# Designing a minibinder for glucosamine 6-phosphate N-acetyltransferase

The target, glucosamine 6-phosphate N-acetyltransferase, is an enzyme of amino sugar metabolism.

Target sequence: MSPACGMLLDETPLFEPALLQELDWSSKTVSFSPPISPSQPGEGLVLRPLCTADFNRGFYKVLSQLTTVGDVTPEQFIKKFEHMKKTGDYYVIVVEDTNLGQIVATATLITEHKFIHSCAKRGRVEEVVVSDVCRGKQLGKLLVSTLTLLSKKLDCYKITLECAPKNVAFYTKFSYSASDETYMQCRFFD

Starting binder, 64 residues: MRLLTDADAEYYKDMAEGFNKKQLNELLSFASDKYLKNGDEKALEVVDYLFDEHFSVFNRDDDR

A model of the two together, with the target as the first chain:
Amino acid sequence: MSPACGMLLDETPLFEPALLQELDWSSKTVSFSPPISPSQPGEGLVLRPLCTADFNRGFYKVLSQLTTVGDVTPEQFIKKFEHMKKTGDYYVIVVEDTNLGQIVATATLITEHKFIHSCAKRGRVEEVVVSDVCRGKQLGKLLVSTLTLLSKKLDCYKITLECAPKNVAFYTKFSYSASDETYMQCRFFD
Amino acid sequence: MRLLTDADAEYYKDMAEGFNKKQLNELLSFASDKYLKNGDEKALEVVDYLFDEHFSVFNRDDDR
């Protein structure tokens, strides 16, 4: 059987939750109507770090709206989670609907260590997804604004992402600007 | 070059309710371009509405 027989899915956060509570929300560049924040994301909603119990709360169902997730076992998920937690450069946040006991949105911040800029680090936003059943509650804006401010709190000298051209205007609200550089990739799987 | 009016923004939001995915992407591209090229704040309002009401994925569509 799997290693998960000796490890339980639990509420242990991927990273220190206080980081989200200590954000200077007054420095956000976008407005919310009605007002929401990481501490008050909306009626019946909680914004928090990922935990392994989220495997059974539909975390992969939300991610599947983005791309192929594959057949992931609890053991694979826990092993990846523990790797990310030990490494300490992964900040996966989720929005839980507490009435449903389900994850309804997620986004990821990765920090990259550099020798440039006096051994600085930079942030990278990945996998911003809002469940189609939880649209209309400003969660996309909330997630991006939260991770942008978190990157600043973590002393990143900049934060980056890639997006489709149709999405560029959305990100300008958070003070991102398009660069002249082209995103290049080499795929090893088709 | 004409900026969108309040009535134009409401028109596009109403039309979006009946759009399929291709039509939603075309509208999003139109509004995004109008904001980026002309500083059209009403077009940005349409972008914001579309992302909140009609889209679930905010990064690259082919992120696999």

The target's site includes a greasy pocket lined by V128, V130, G140 and F170. Around it lie a loop spanning R135 to Q138, a helical stretch from K166 toward K173, and a patch from S64 to T68. Initially, the binder's F58 occupies the pocket, helices 2 and 3 lie along the rim, and a charged tail follows helix 4.

All structures and binding outcomes here are computer predictions, not laboratory measurements. Each variant mutates the incumbent, the best binder so far, and is compared with it.

## Helices 3 and 4

True or false: the variant with D to E at position 48 and F to W at position 55 is predicted to bind less tightly than the starting design.

Result: False; it is predicted to bind more tightly, and both mutations carry forward. The binder's F55 only grazes target R135. In a shifted pose, W55 takes over the pocket from F58 and hydrogen-bonds to the target's V128 backbone. Binder E48 keeps the salt bridges to target K141 and K173. Tryptophan's broad ring and NH donor plausibly suit the pocket, though neither mutation is tested alone.

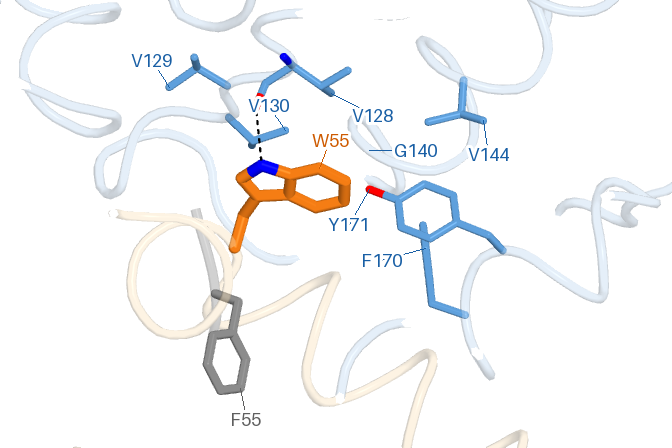
F to W at position 55 near target V128, V130 and F170, with the old side chain gray, the new one orange and target residues blue. The close-ups each come from a single predicted structure, whose polar contacts are dashed; only those that persist from model to model count as bonds in the text.

Good or bad for predicted binding: D to S at position 52 with S to T at position 56?

Result: Bad. Binder S52 keeps the hydrogen bonds to the target's G136–Q138 backbone but loses aspartate's close fit against G136. Binder T56, like serine, bonds to target D132. The salt bridge to target K173 passes from binder E48 to E41. A carboxylate may suit this loop's backbone better than a short hydroxyl.

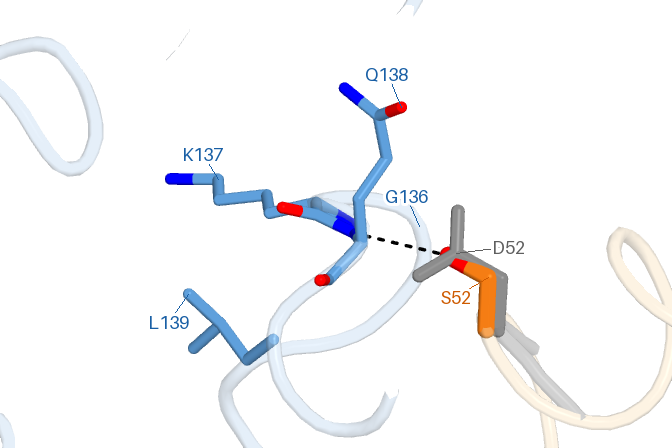
D to S at position 52 beside target G136, K137 and Q138.

## The rim and the tail

If the incumbent acquires L to F at position 28 and R to K at position 60, which way does predicted binding move?

Result: Downward. Binder F28 adds target N167 to leucine's contact with K166. However, binder K60 loses arginine's hydrogen bond to the target's S64 backbone and merely brushes the patch. Arginine's longer reach and broad bonding group may matter here.

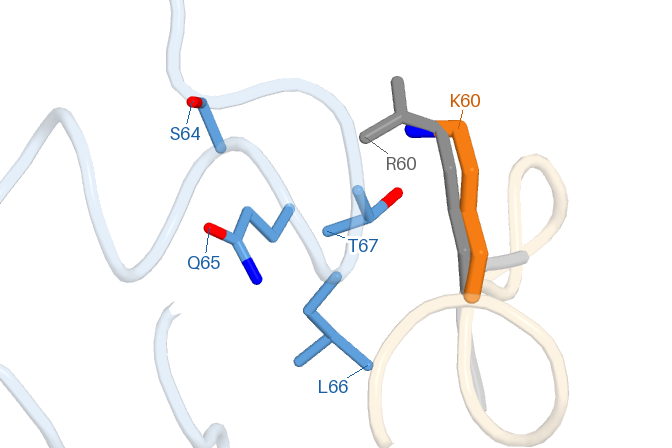
R to K at position 60 beside target S64, Q65 and L66.

Does V to S at position 47 with D to I at position 63 give better predicted affinity?

Result: No, far poorer. Binder V47 rests against target F170, whereas S47 finds no lasting partner. Binder I63 keeps the backbone bond to target R187 but removes a negative charge near it. Losing either the greasy contact or the charge could contribute.

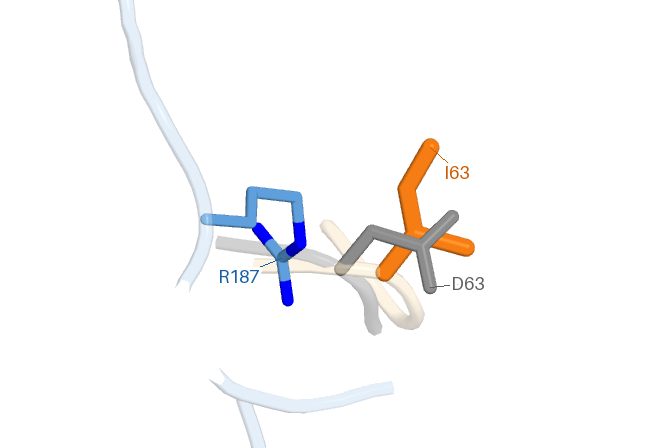
D to I at position 63 beside target R187.

## The pocket and its neighbors

Would swapping the incumbent for the variant with W to Y at position 55 and S to Y at position 56 improve predicted binding?

Result: No, a large setback. Binder Y55 stays in the pocket and bonds to target Y171, but gives up the V128 backbone bond and the V129 contact. Binder Y56 trades serine's hydrogen bond to target D132 for contact with D132 and R135. Tail bonds to target S64 and L66 also vanish. An aromatic ring alone seems insufficient, although Y56 may share the blame.

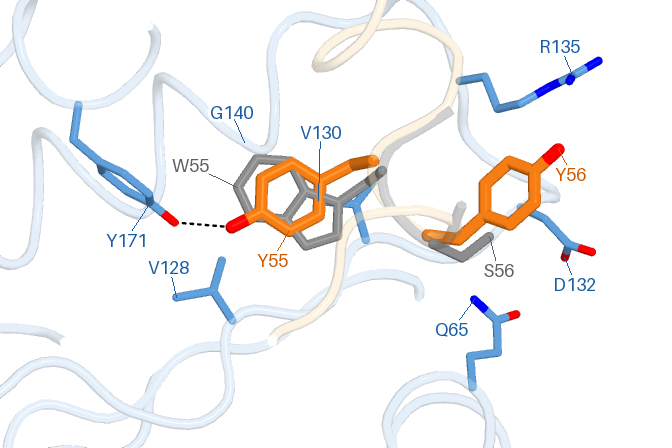
W to Y at position 55 and S to Y at position 56 near target V128, D132 and Y171.

Can you check whether F to Y at position 58 with D to Q at position 61 makes a stronger predicted partner?

Result: No, a weaker one. The pose shifts: binder Y58 moves from the target's K166–N167 rim into the pocket, and W55 loses its hold on target V128. Binder Q61 lacks aspartate's backbone bonds to target L66 and T67. The two rings appear to compete for one pocket.

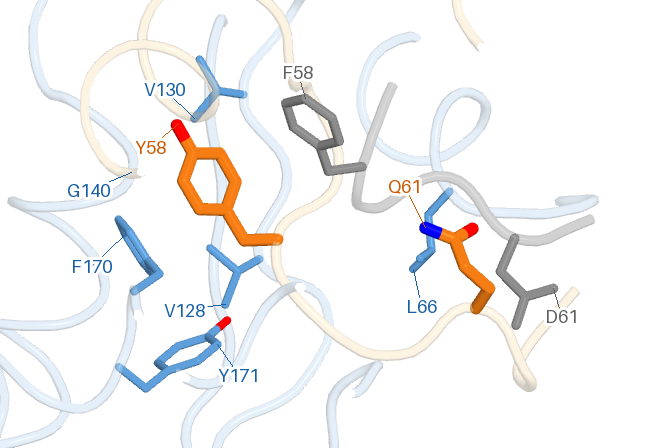
F to Y at position 58 and D to Q at position 61 near target L66, V128 and F170, with the old binder laid onto the new pose.

## Along the binder's contact face

True or false: L to P at position 36 with D to E at position 62 is predicted to loosen binding.

Result: True. Binder L36 leans on target V168 and A169, while P36 makes no steady contact and may also disturb helix 2. At binder position 62, either acid only skims target T67 and T68, so proline is the likelier cause.

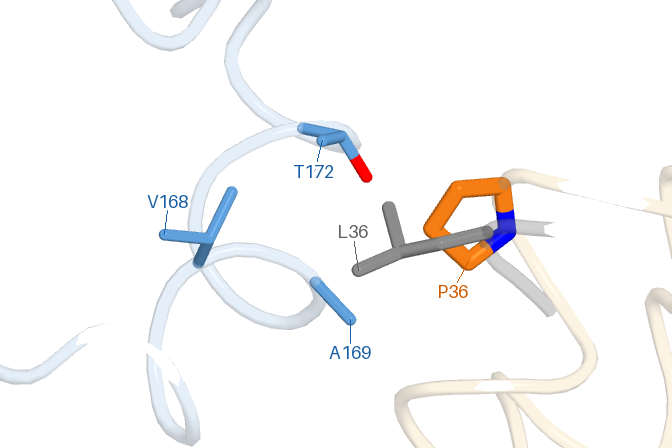
L to P at position 36 near target V168, A169 and T172.

Good or bad for predicted binding: F to H at position 51 with W to M at position 55?

Result: Bad. Binder H51 retains phenylalanine's contacts with target N167 and F170 and adds a hydrogen bond to N167. Binder M55 leaves the pocket as the pose shifts. Methionine is greasy but lacks tryptophan's flat surface and donor, which may explain its departure.

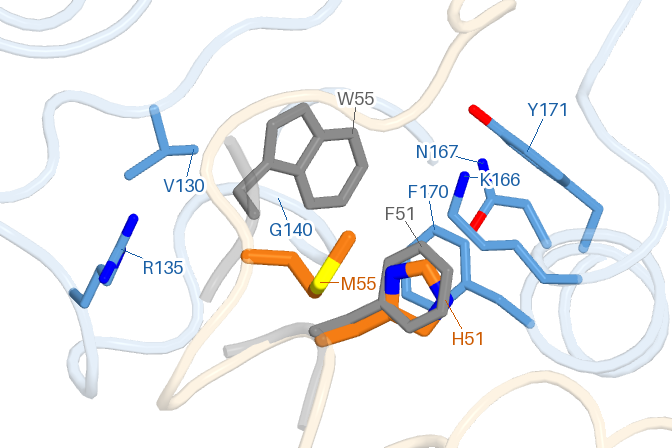
W to M at position 55 and F to H at position 51 near target V130, N167 and F170.

If the incumbent acquires S to I at position 56 and D to E at position 62, where does predicted binding go?

Result: Upward, and this variant becomes the incumbent. Binder I56 exchanges serine's bond to target D132 for a snug contact with Q65. Binder E62 now makes backbone hydrogen bonds with target T67 and T68, and R60 also engages Q65. Glutamate makes no such bonds in the earlier proline variant, so isoleucine may help seat the tail, but the credit cannot be divided.

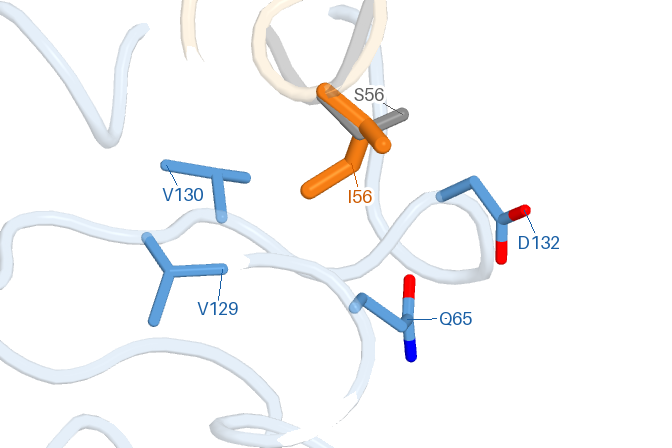
S to I at position 56 near target Q65, V130 and D132.

Does E to M at position 41 with V to N at position 47 give better predicted affinity?

Result: No, poorer. Binder M41 loses glutamate's faint contact with target K173. Binder N47 still touches target F170, so the contacts explain little. A polar amide may simply suit that ring less well than valine does.

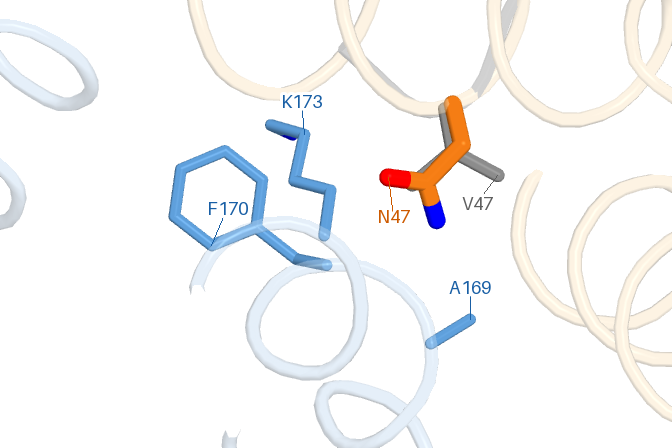
V to N at position 47 near target A169, F170 and K173.

Would the variant with L to W at position 28 and E to H at position 62 improve predicted binding?

Result: No, a large setback, with no reliable pose. In the incumbent, binder L28 lies against target K166, and E62 bonds to target T67 and T68. Without a trustworthy structure, the fate of those contacts is unknown.

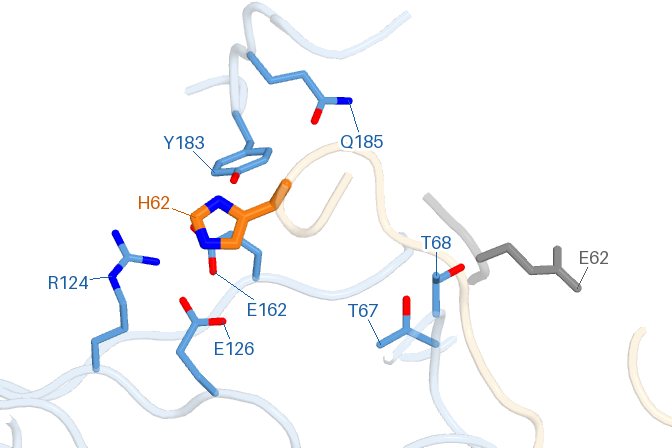
E to H at position 62 near target T67 and T68, with the variant laid onto the earlier design's pose.

Can you check whether L to W at position 28 with L to I at position 36 makes a stronger predicted partner?

Result: No, a far weaker one, and again the binder cannot be placed with confidence. Both replaced leucines touch the target's rim, at K166 and A169. Tryptophan 28 is common to both uncertain models, suggesting too much bulk there, though it is never tested alone.

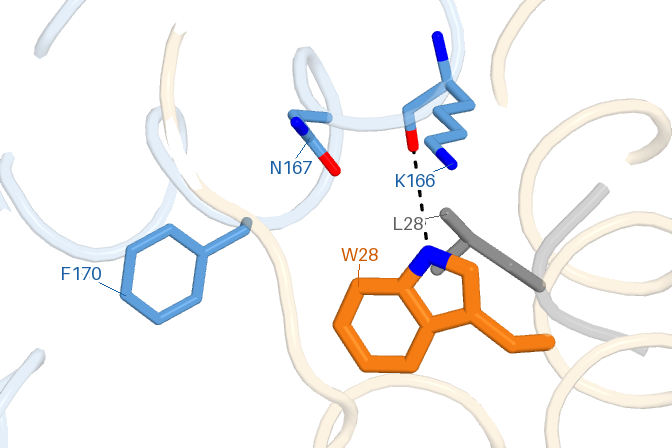
L to W at position 28 near target K166, N167 and F170.

## Around target F170

True or false: L to V at position 44 with F to I at position 58 is predicted to loosen binding.

Result: True, by a wide margin. Binder V44 still touches target K173, and the backbone bond from binder position 58 moves from target N167 to K166. These small changes do not explain so large a drop. Both new side chains branch near the backbone, which may unsettle their helices.

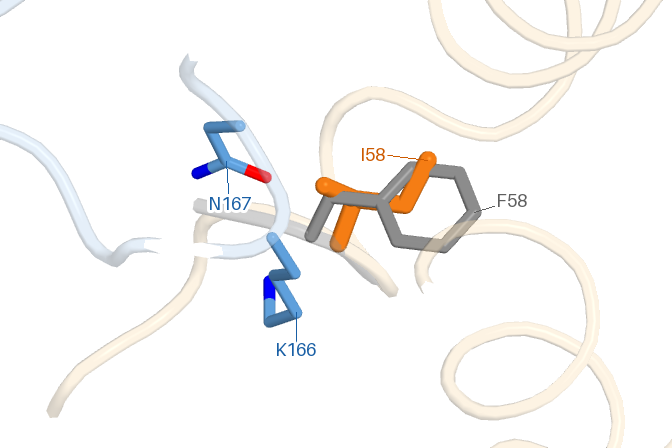
F to I at position 58 near target K166 and N167.

Good or bad for predicted binding: W to F at position 55 with I to S at position 56?

Result: Very bad. Both positions revert to their starting residues, and the pose shifts. Binder F55 sits outside the pocket, and S56 leaves target Q65 to bond with V130, D132 and R135. Binder R60 loses its bonds to target S64 and Q65. The new polar contacts apparently cannot compensate.

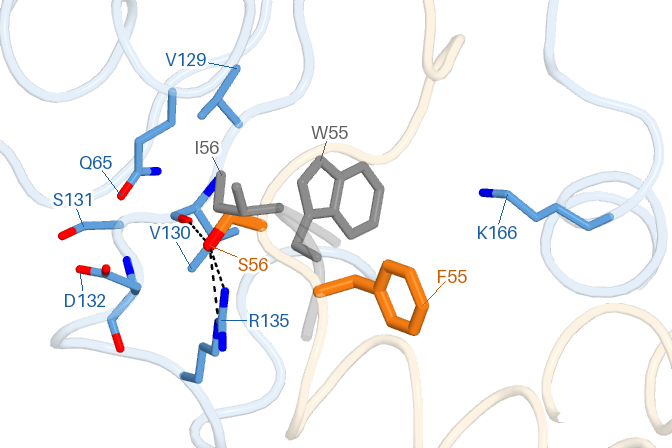
I to S at position 56 and W to F at position 55 near target Q65, V130 and R135.

If the incumbent acquires F to Y at position 51 and D to E at position 63, which way does predicted binding move?

Result: Sharply downward, with no dependable pose. In the incumbent, binder F51 nestles against target N167 and F170, and D63 makes a backbone bond with target R187. An added hydroxyl might crowd the rim, but the cause remains unresolved.

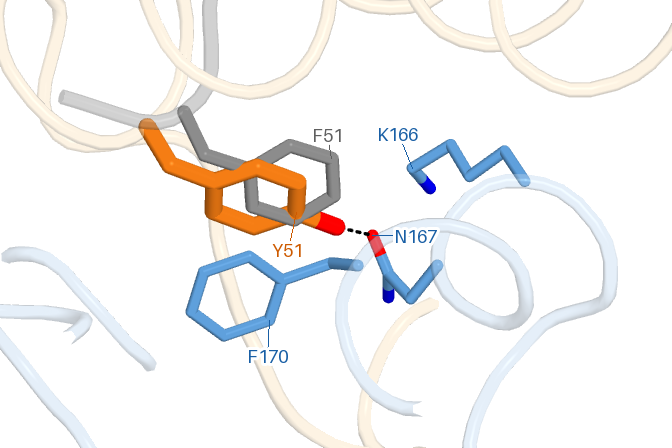
F to Y at position 51 near target K166, N167 and F170.

## What the target wants

The best design carries D to E at position 48, F to W at position 55, S to I at position 56 and D to E at position 62. It has a confidently modelled interface and is predicted to bind far better than the start.

Final binder: MRLLTDADAEYYKDMAEGFNKKQLNELLSFASDKYLKNGDEKALEVVEYLFDEHWIVFNRDEDR

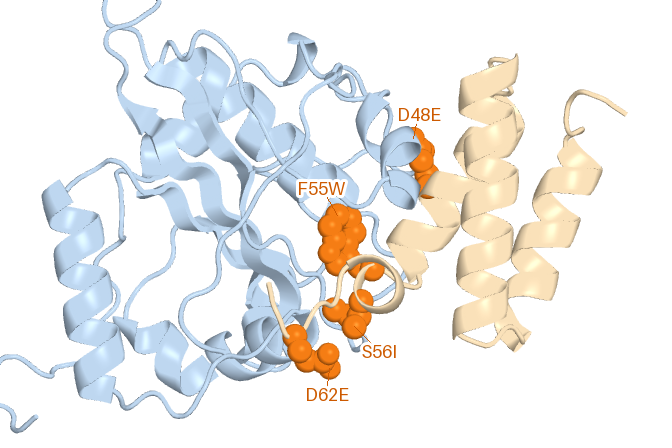
The final complex, with the target pale blue, the binder pale orange and side chains that differ from the start as orange spheres.

The predictions favor tryptophan at binder position 55, filling the pocket and bonding to the target's V128 backbone. They favor isoleucine at 56 and arginine at 60 against the target's Q65 patch, followed by an acidic tail whose backbone bonds to target L66–T68 and R187.

Along the rim, the favored binder has leucines at 28, 36 and 44, valine at 47, and phenylalanines at 51 and 58. Its E48 pairs with target K141, and its D52 meets the target's G136–Q138 backbone.

The predictions discourage smaller residues at 55, bulky rings at 28, proline at 36, polar residues at 47, and tyrosine at 51 or 58. Because every variant pairs mutations, these preferences for individual positions remain inferences.